Q: The target is a Peptidase M4 domain-containing protein from Bacillota: MLRYYYNTWDYWINYRIDIETAIRIALRQVPGRVIKAELDTENGLLVYEVKILTDYGVYEVKINADTGRIIEIDRD

The starting nanobody, numbered sequentially, is: QVQLVESGGGLVQAGGSLRLSCAASGSVSVSLMAGWYRQAPGKQRELVAAIVSDASPKYADSVKGRFTLSRDNAKNTVYLQMNSLKPEDTAVYYCNVYWGRSYWGQGTQVTVSS

The two are predicted to dock like this:
């Protein structure tokens, strides 16, 4: 058995959505230009925060990194 | 063909109210991004109010508390309720809808007399 558990890391990487997927999810709901995207923790959840510049200003889309579900869309 | 049909403009005395409507037709939906701009003579077009997806509506500071933006997805229509109108609100009001690209209405004149 390998001392470093690569299967755990591979599993984690393969089953969480990546940042590019989070950006696509956000842009479907808020069309514009992504100016910032980051992964953070909020209230015990792993969350992507995607800031999008639109003709109407900057909006932030929060996405559950495990499920891809949009948690909220706020004006910035 | 895509059409944005604006209605509800006109002449009103200061302190009065108007309700603007923008009905989208064709393959364009108001459900993602829609709003109103205005342009007064000799001035640049400015954003008045906008709604993006499920976010709360955004308003220009000069109209906050007086104007209310609403959206009826079933009728594919965006509304701007304009209360407590001032002569400074006099402008051509333009409906704007983003659906793959930006679409504009032809404009409706709002004139507020003192």

A: All structures and binding effects here are computed predictions, not measurements.

Q: The starting design is the reference. In its CDR2, Ser53 hydrogen-bonds to target Gln29. What does S53A do?

A: The predicted effect is negative, and no reliable pose emerges. Alanine lacks the hydroxyl, so losing that bond is a plausible cause.

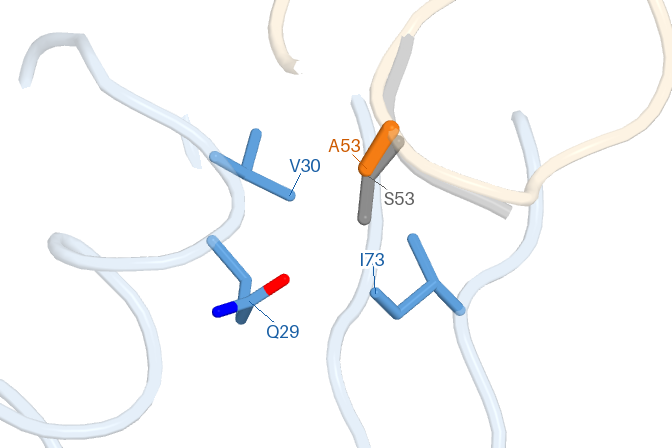
S53A overlaid on the reference pose near target Gln29, with the old side chain gray, the new one orange and target residues blue. Only one of the repeated predictions is pictured each time, with dashes for its possible hydrogen bonds; only those that persist from model to model count as bonds in the text.

Q: What about A55V, S56R and P57G in CDR2? Ala55 packs against target Tyr59 and Ile73, Ser56 grazes target Arg75, and Pro57 makes a backbone hydrogen bond with that arginine.

A: The variant ranks lower, with its placement uncertain. Valine may crowd the alanine's site, but no substitution is isolated.

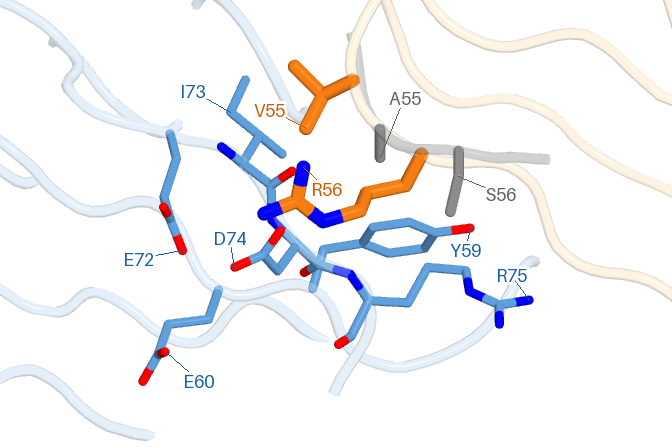
A55V and S56R on the reference pose near target Tyr59, Ile73 and Arg75.

Q: And S53Y, at the serine bonded to target Gln29?

A: The calculation disfavors it and finds no dependable pose. Tyrosine carries its hydroxyl much farther out, so the site seems to need both smallness and polarity.

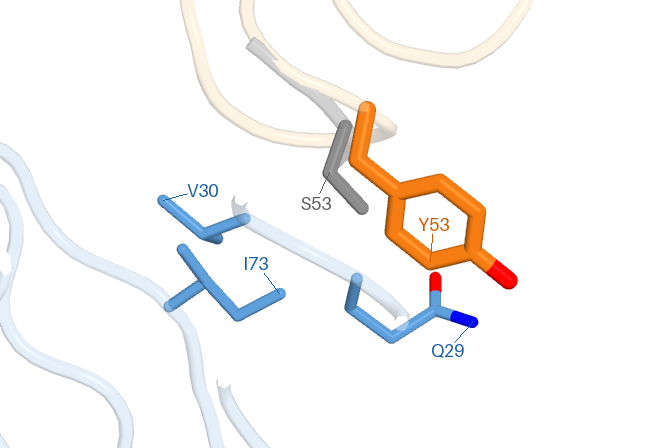
S53Y on the reference pose near target Gln29 and Val30.

Q: Take M33T, V52T and S56H. CDR1's Met33 rests on target Pro31, Thr54 and Tyr56, Val52 on target Val30, Tyr56 and Tyr59, and Ser56 brushes target Arg75.

A: This is a poorer predicted binder, without a settled pose. The threonines bring hydroxyls into largely hydrophobic packing, which may be costly.

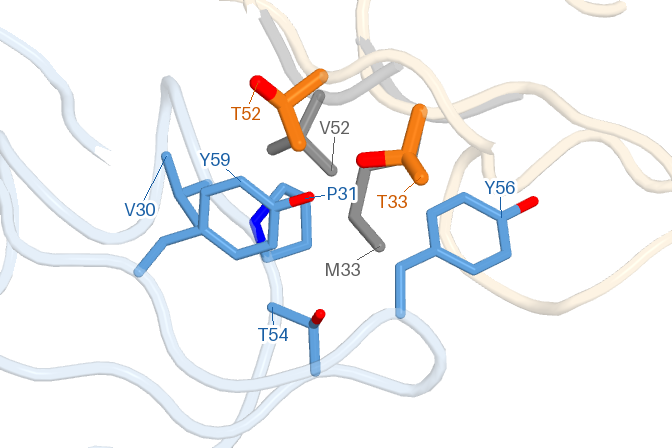
M33T and V52T on the reference pose near target Pro31, Tyr56 and Tyr59.

Q: How do L32R, S53E and N96A fare? CDR1's Leu32 lies against target Gln29 and Pro31, Ser53 bonds to Gln29, and CDR3's Asn96 hydrogen-bonds to target Tyr56.

A: The modelled interaction gets weaker and the pose is unresolved. New charges near target Gln29 or the missing Asn96 amide could be responsible.

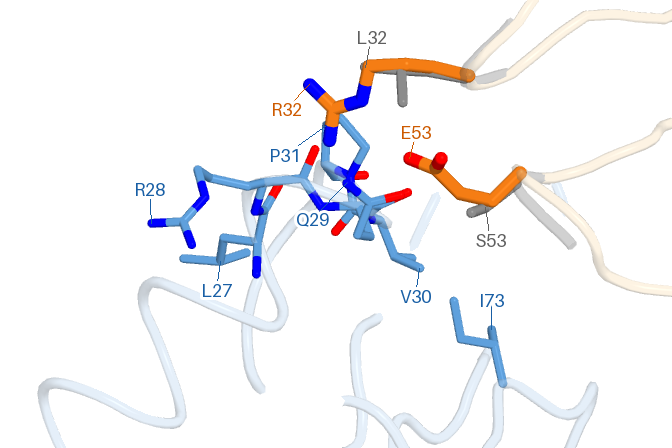
L32R and S53E on the reference pose near target Gln29 and Pro31.

Q: What of S53A, P57V and N96L, whose original residues hydrogen-bond to target Gln29, Arg75 and Tyr56, respectively?

A: They rank lower, with no trustworthy pose. S53A is already unfavorable alone, so this says little about the others.

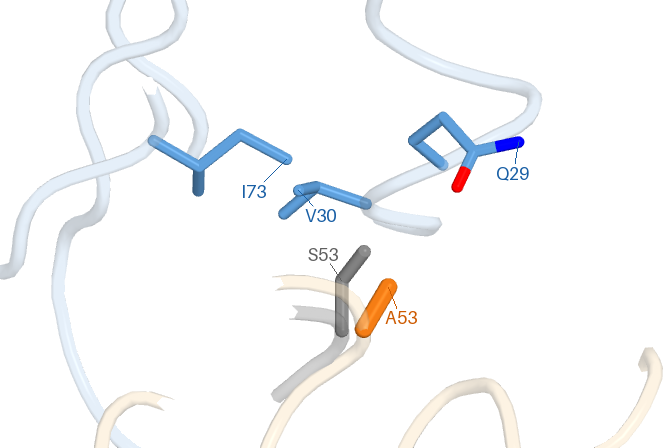
S53A on the reference pose near target Gln29 and Ile73.

Q: Consider L32M, M33I and V52K. The original residues cover the target's surface around Val30, Pro31 and Tyr56.

A: The predicted effect is negative, and the binder's position is unclear. Burying lysine's charge among hydrophobic side chains is one possible cause.

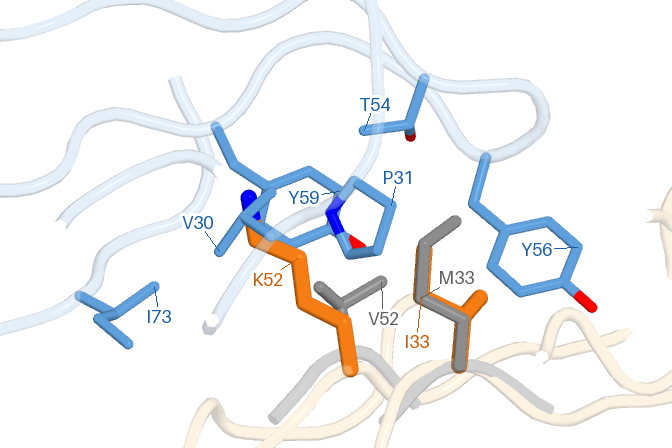
V52K and M33I on the reference pose near target Val30, Pro31 and Tyr56.

Q: What about S56D, P57G and K58Q in CDR2? Ser56 skims target Arg75 and Pro57 bonds to it through the backbone. Lys58 packs against it and hydrogen-bonds to the backbone of target Tyr56.

A: The calculation favors this set, which becomes the reference. Gln58 keeps the lysine's contacts and adds hydrogen bonds to target Tyr59 and Arg75, while Asp56 and Gly57 make no lasting contact. Removing a positive charge beside the arginine may help, though the credit is shared.

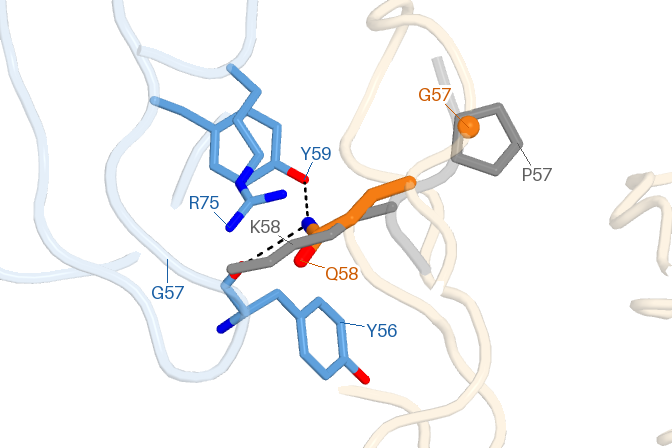
K58Q and P57G near target Tyr56, Tyr59 and Arg75.

Q: How about L32Y, M33I and A34K in CDR1? Leu32 and Met33 both pack against target Pro31, and Ala34 only grazes target Tyr56.

A: The variant ranks far lower and lacks a reliable pose. Added bulk, branching or charge could each disturb this loop's fit.

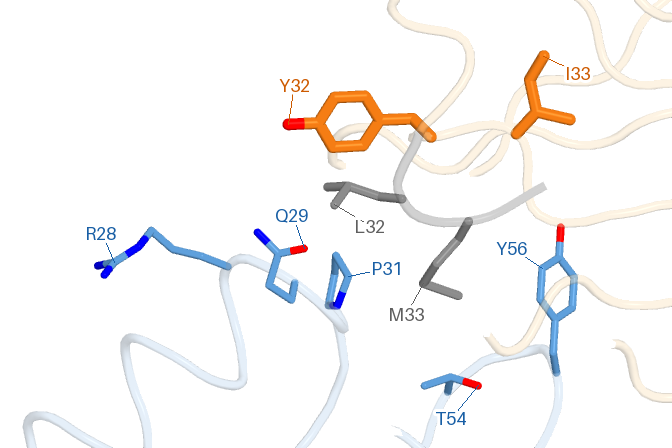
L32Y and M33I on the reference pose near target Gln29, Pro31 and Tyr56.

Q: And M33R, V52I and Q58N? Met33 and Val52 pack around target Tyr56, while Gln58 bonds to its backbone and to target Tyr59 and Arg75.

A: The modelled interaction gets much weaker, with the pose in doubt. Arginine adds charge, isoleucine adds bulk and asparagine shortens the amide's reach; any might matter.

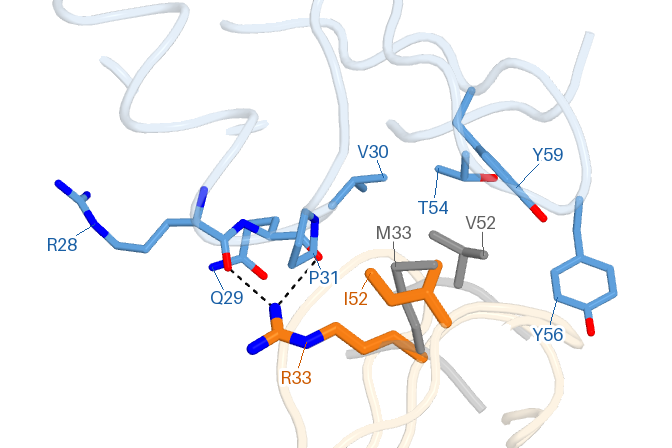
M33R and V52I near target Val30, Pro31, Tyr56 and Tyr59.

Q: What does V52I do alone, where valine meets target Val30, Tyr56 and Tyr59?

A: It is strongly disfavored, and no convincing pose appears. Isoleucine is just one carbon larger, which suggests a very tight site. This substitution could account for the previous trial's result.

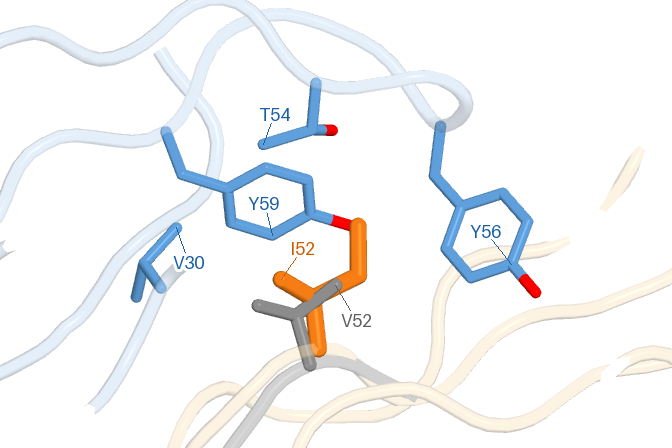
V52I on the reference pose near target Val30, Tyr56 and Tyr59.

Q: CDR2's Asp54 makes only glancing contact with target Ile73. What happens with D54I?

A: It gives a better predicted binder and is carried forward in the reference. Ile54 packs against target Ile73, probably a more suitable partner for a hydrocarbon side chain than for a carboxylate.

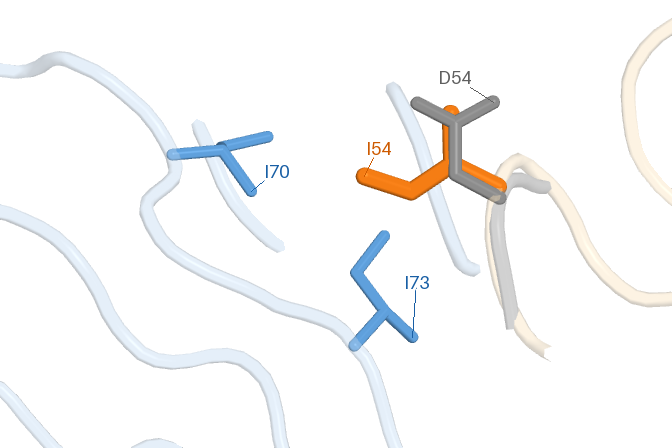
D54I near target Ile70 and Ile73.

Q: Take I51W, V52W and Q58D in CDR2. Ile51 brushes target Tyr56, Val52 packs against it, and Gln58 bonds to its backbone and to target Tyr59 and Arg75.

A: The predicted effect is strongly negative, with no clear pose. Tryptophan seems unlikely to fit where isoleucine is already disfavored, though the other substitutions may contribute.

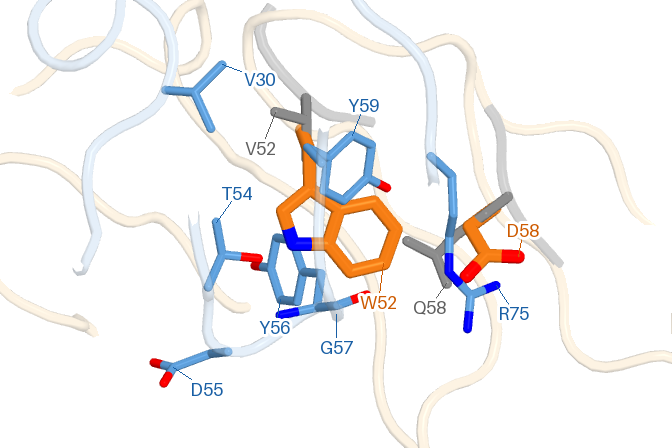
V52W and Q58D on the reference pose near target Tyr56, Tyr59 and Arg75.

Q: What about A34Q, at the CDR1 alanine that scarcely contacts target Tyr56?

A: It ranks far lower, and its placement is unreliable. So slight a contact doesn't explain this; a longer side chain may disrupt the nanobody's own packing.

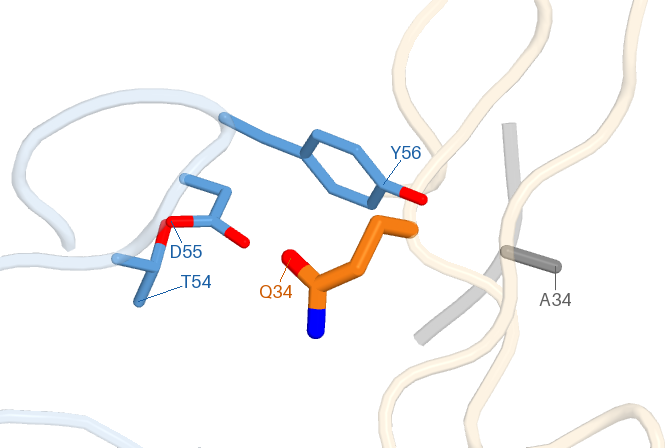
A34Q on the reference pose near target Thr54, Asp55 and Tyr56.

Q: And A34L, G35V and A50L? Ala34 grazes target Tyr56, CDR1's Gly35 hydrogen-bonds to it through the backbone, and CDR2's Ala50 packs against it.

A: This is a much poorer predicted binder, with no firm pose. Each substitution adds bulk, so together they probably fill space the tyrosine needs.

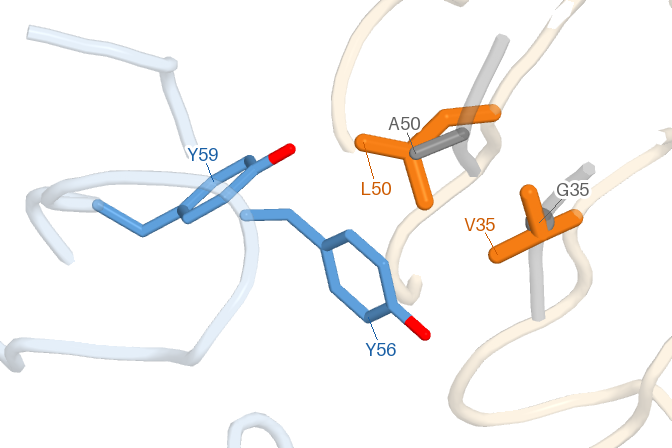
A50L and G35V near target Tyr56 and Tyr59.

Q: What does L32Y do by itself, where leucine contacts target Gln29 and Pro31?

A: The modelled interaction gets much weaker. Tyr32 still packs against Gln29 but loses Pro31, perhaps because a rigid ring follows this surface less well.

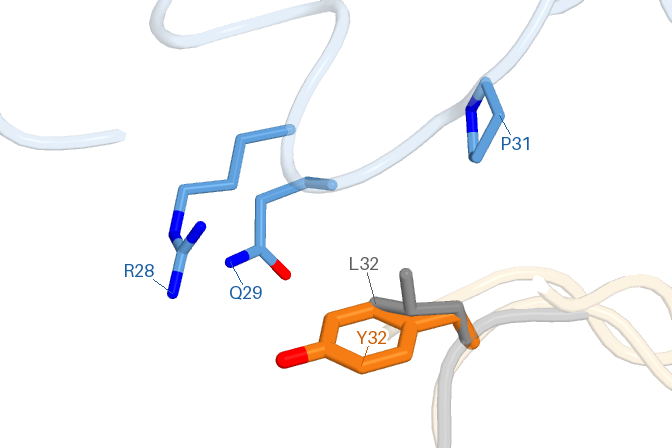
L32Y near target Arg28, Gln29 and Pro31.

Q: How does M33F fare, given methionine's packing against target Pro31, Thr54 and Tyr56?

A: The calculation strongly disfavors it and yields no dependable pose. Phenylalanine is also hydrophobic, so methionine's slim, flexible shape is probably what counts.

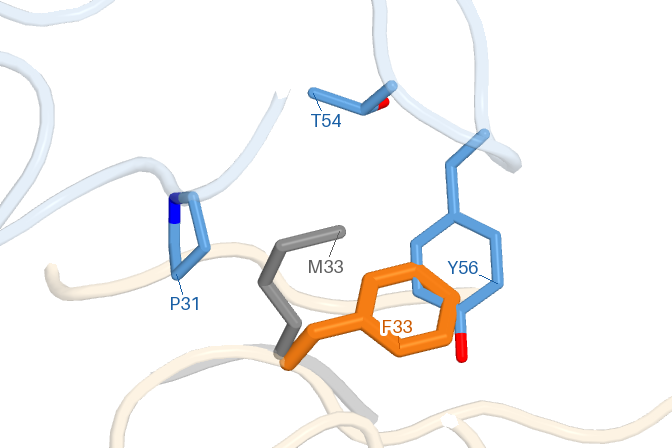
M33F on the reference pose near target Pro31, Thr54 and Tyr56.

Q: Consider D56R, G57P and Q58F in CDR2. Asp56 and Gly57 have no lasting contacts, while Gln58 hydrogen-bonds to target Tyr56, Tyr59 and Arg75 and packs against the arginine.

A: The variant ranks higher and becomes the reference. Phe58 packs against Arg75 without those hydrogen bonds, Arg56 grazes target Ile73, and Pro57 has no persistent contact. An aromatic ring can pair well with arginine, and proline may stiffen the loop, but neither effect is isolated.

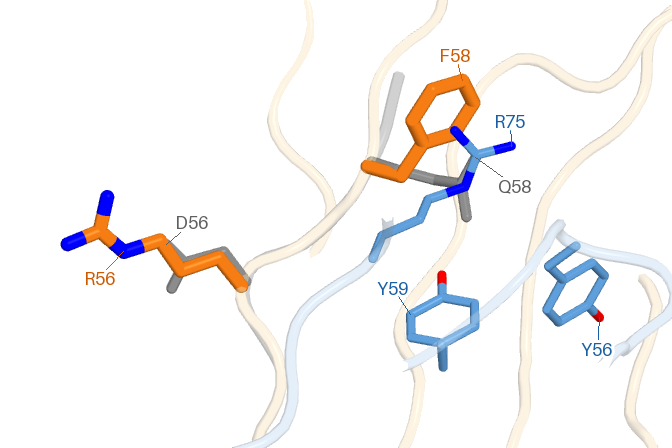
Q58F and D56R near target Tyr56, Tyr59 and Arg75.

Q: What about R56K, at the arginine that brushes target Ile73?

A: The predicted effect is about neutral, so the reference stays. Lys56 brushes Ile73 too, suggesting either residue suits this peripheral spot. Leu32 also loses target Pro31, so losing that contact may not fully explain the L32Y result.

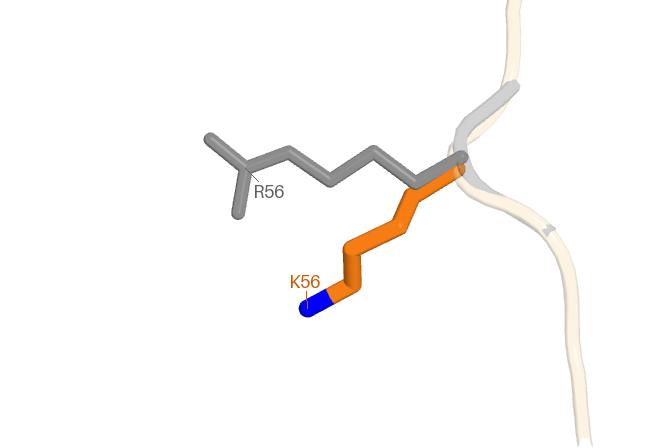
R56K, with no target residue close enough to be drawn.

Q: Which design is best overall?

A: The reference carrying D54I, S56R and K58F relative to the start, with Pro57 restored. It is a far better predicted binder than the starting design, and its interface is modelled with confidence: QVQLVESGGGLVQAGGSLRLSCAASGSVSVSLMAGWYRQAPGKQRELVAAIVSIARPFYADSVKGRFTLSRDNAKNTVYLQMNSLKPEDTAVYYCNVYWGRSYWGQGTQVTVSS

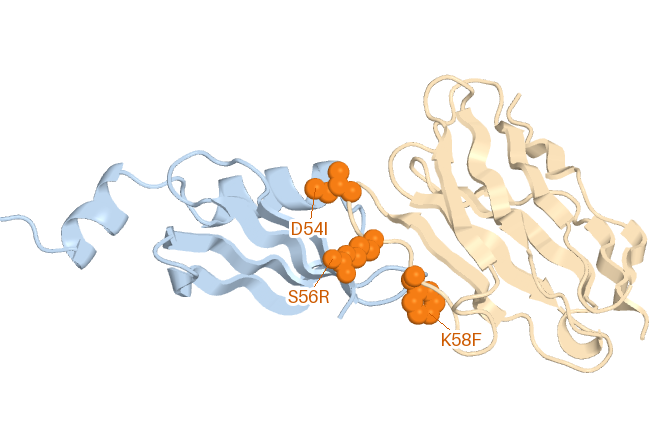
The final complex, with the target pale blue, the binder pale orange and side chains that differ from the start as orange spheres.

Q: What does this target want from a binder?

A: The predictions favor a close fit around target Tyr56. The binder surrounds it with Met33, Val52, small Gly35 and Ala50, and framework Tyr37 and Leu47, while Gly35 and Asn96 supply hydrogen bonds. Flexible methionine is preferred to phenylalanine at 33, valine to isoleucine at 52, and alanine to glutamine at 34.

Nearby, the binder's Leu32 and Tyr98 cover target Pro31, and small, polar Ser53 bonds to target Gln29. Target Ile73 favors a hydrophobic partner at binder position 54, beside Ala55. At position 58, glutamine and phenylalanine each appear in improved designs against target Arg75, always alongside other substitutions, while position 56 accepts arginine or lysine.

The predictions argue against aromatic rings at 32 and 33, removing or displacing the Ser53 hydroxyl, and adding bulk, or probably charge, around target Tyr56. The gains come from binder positions 54 to 58, with that core left intact.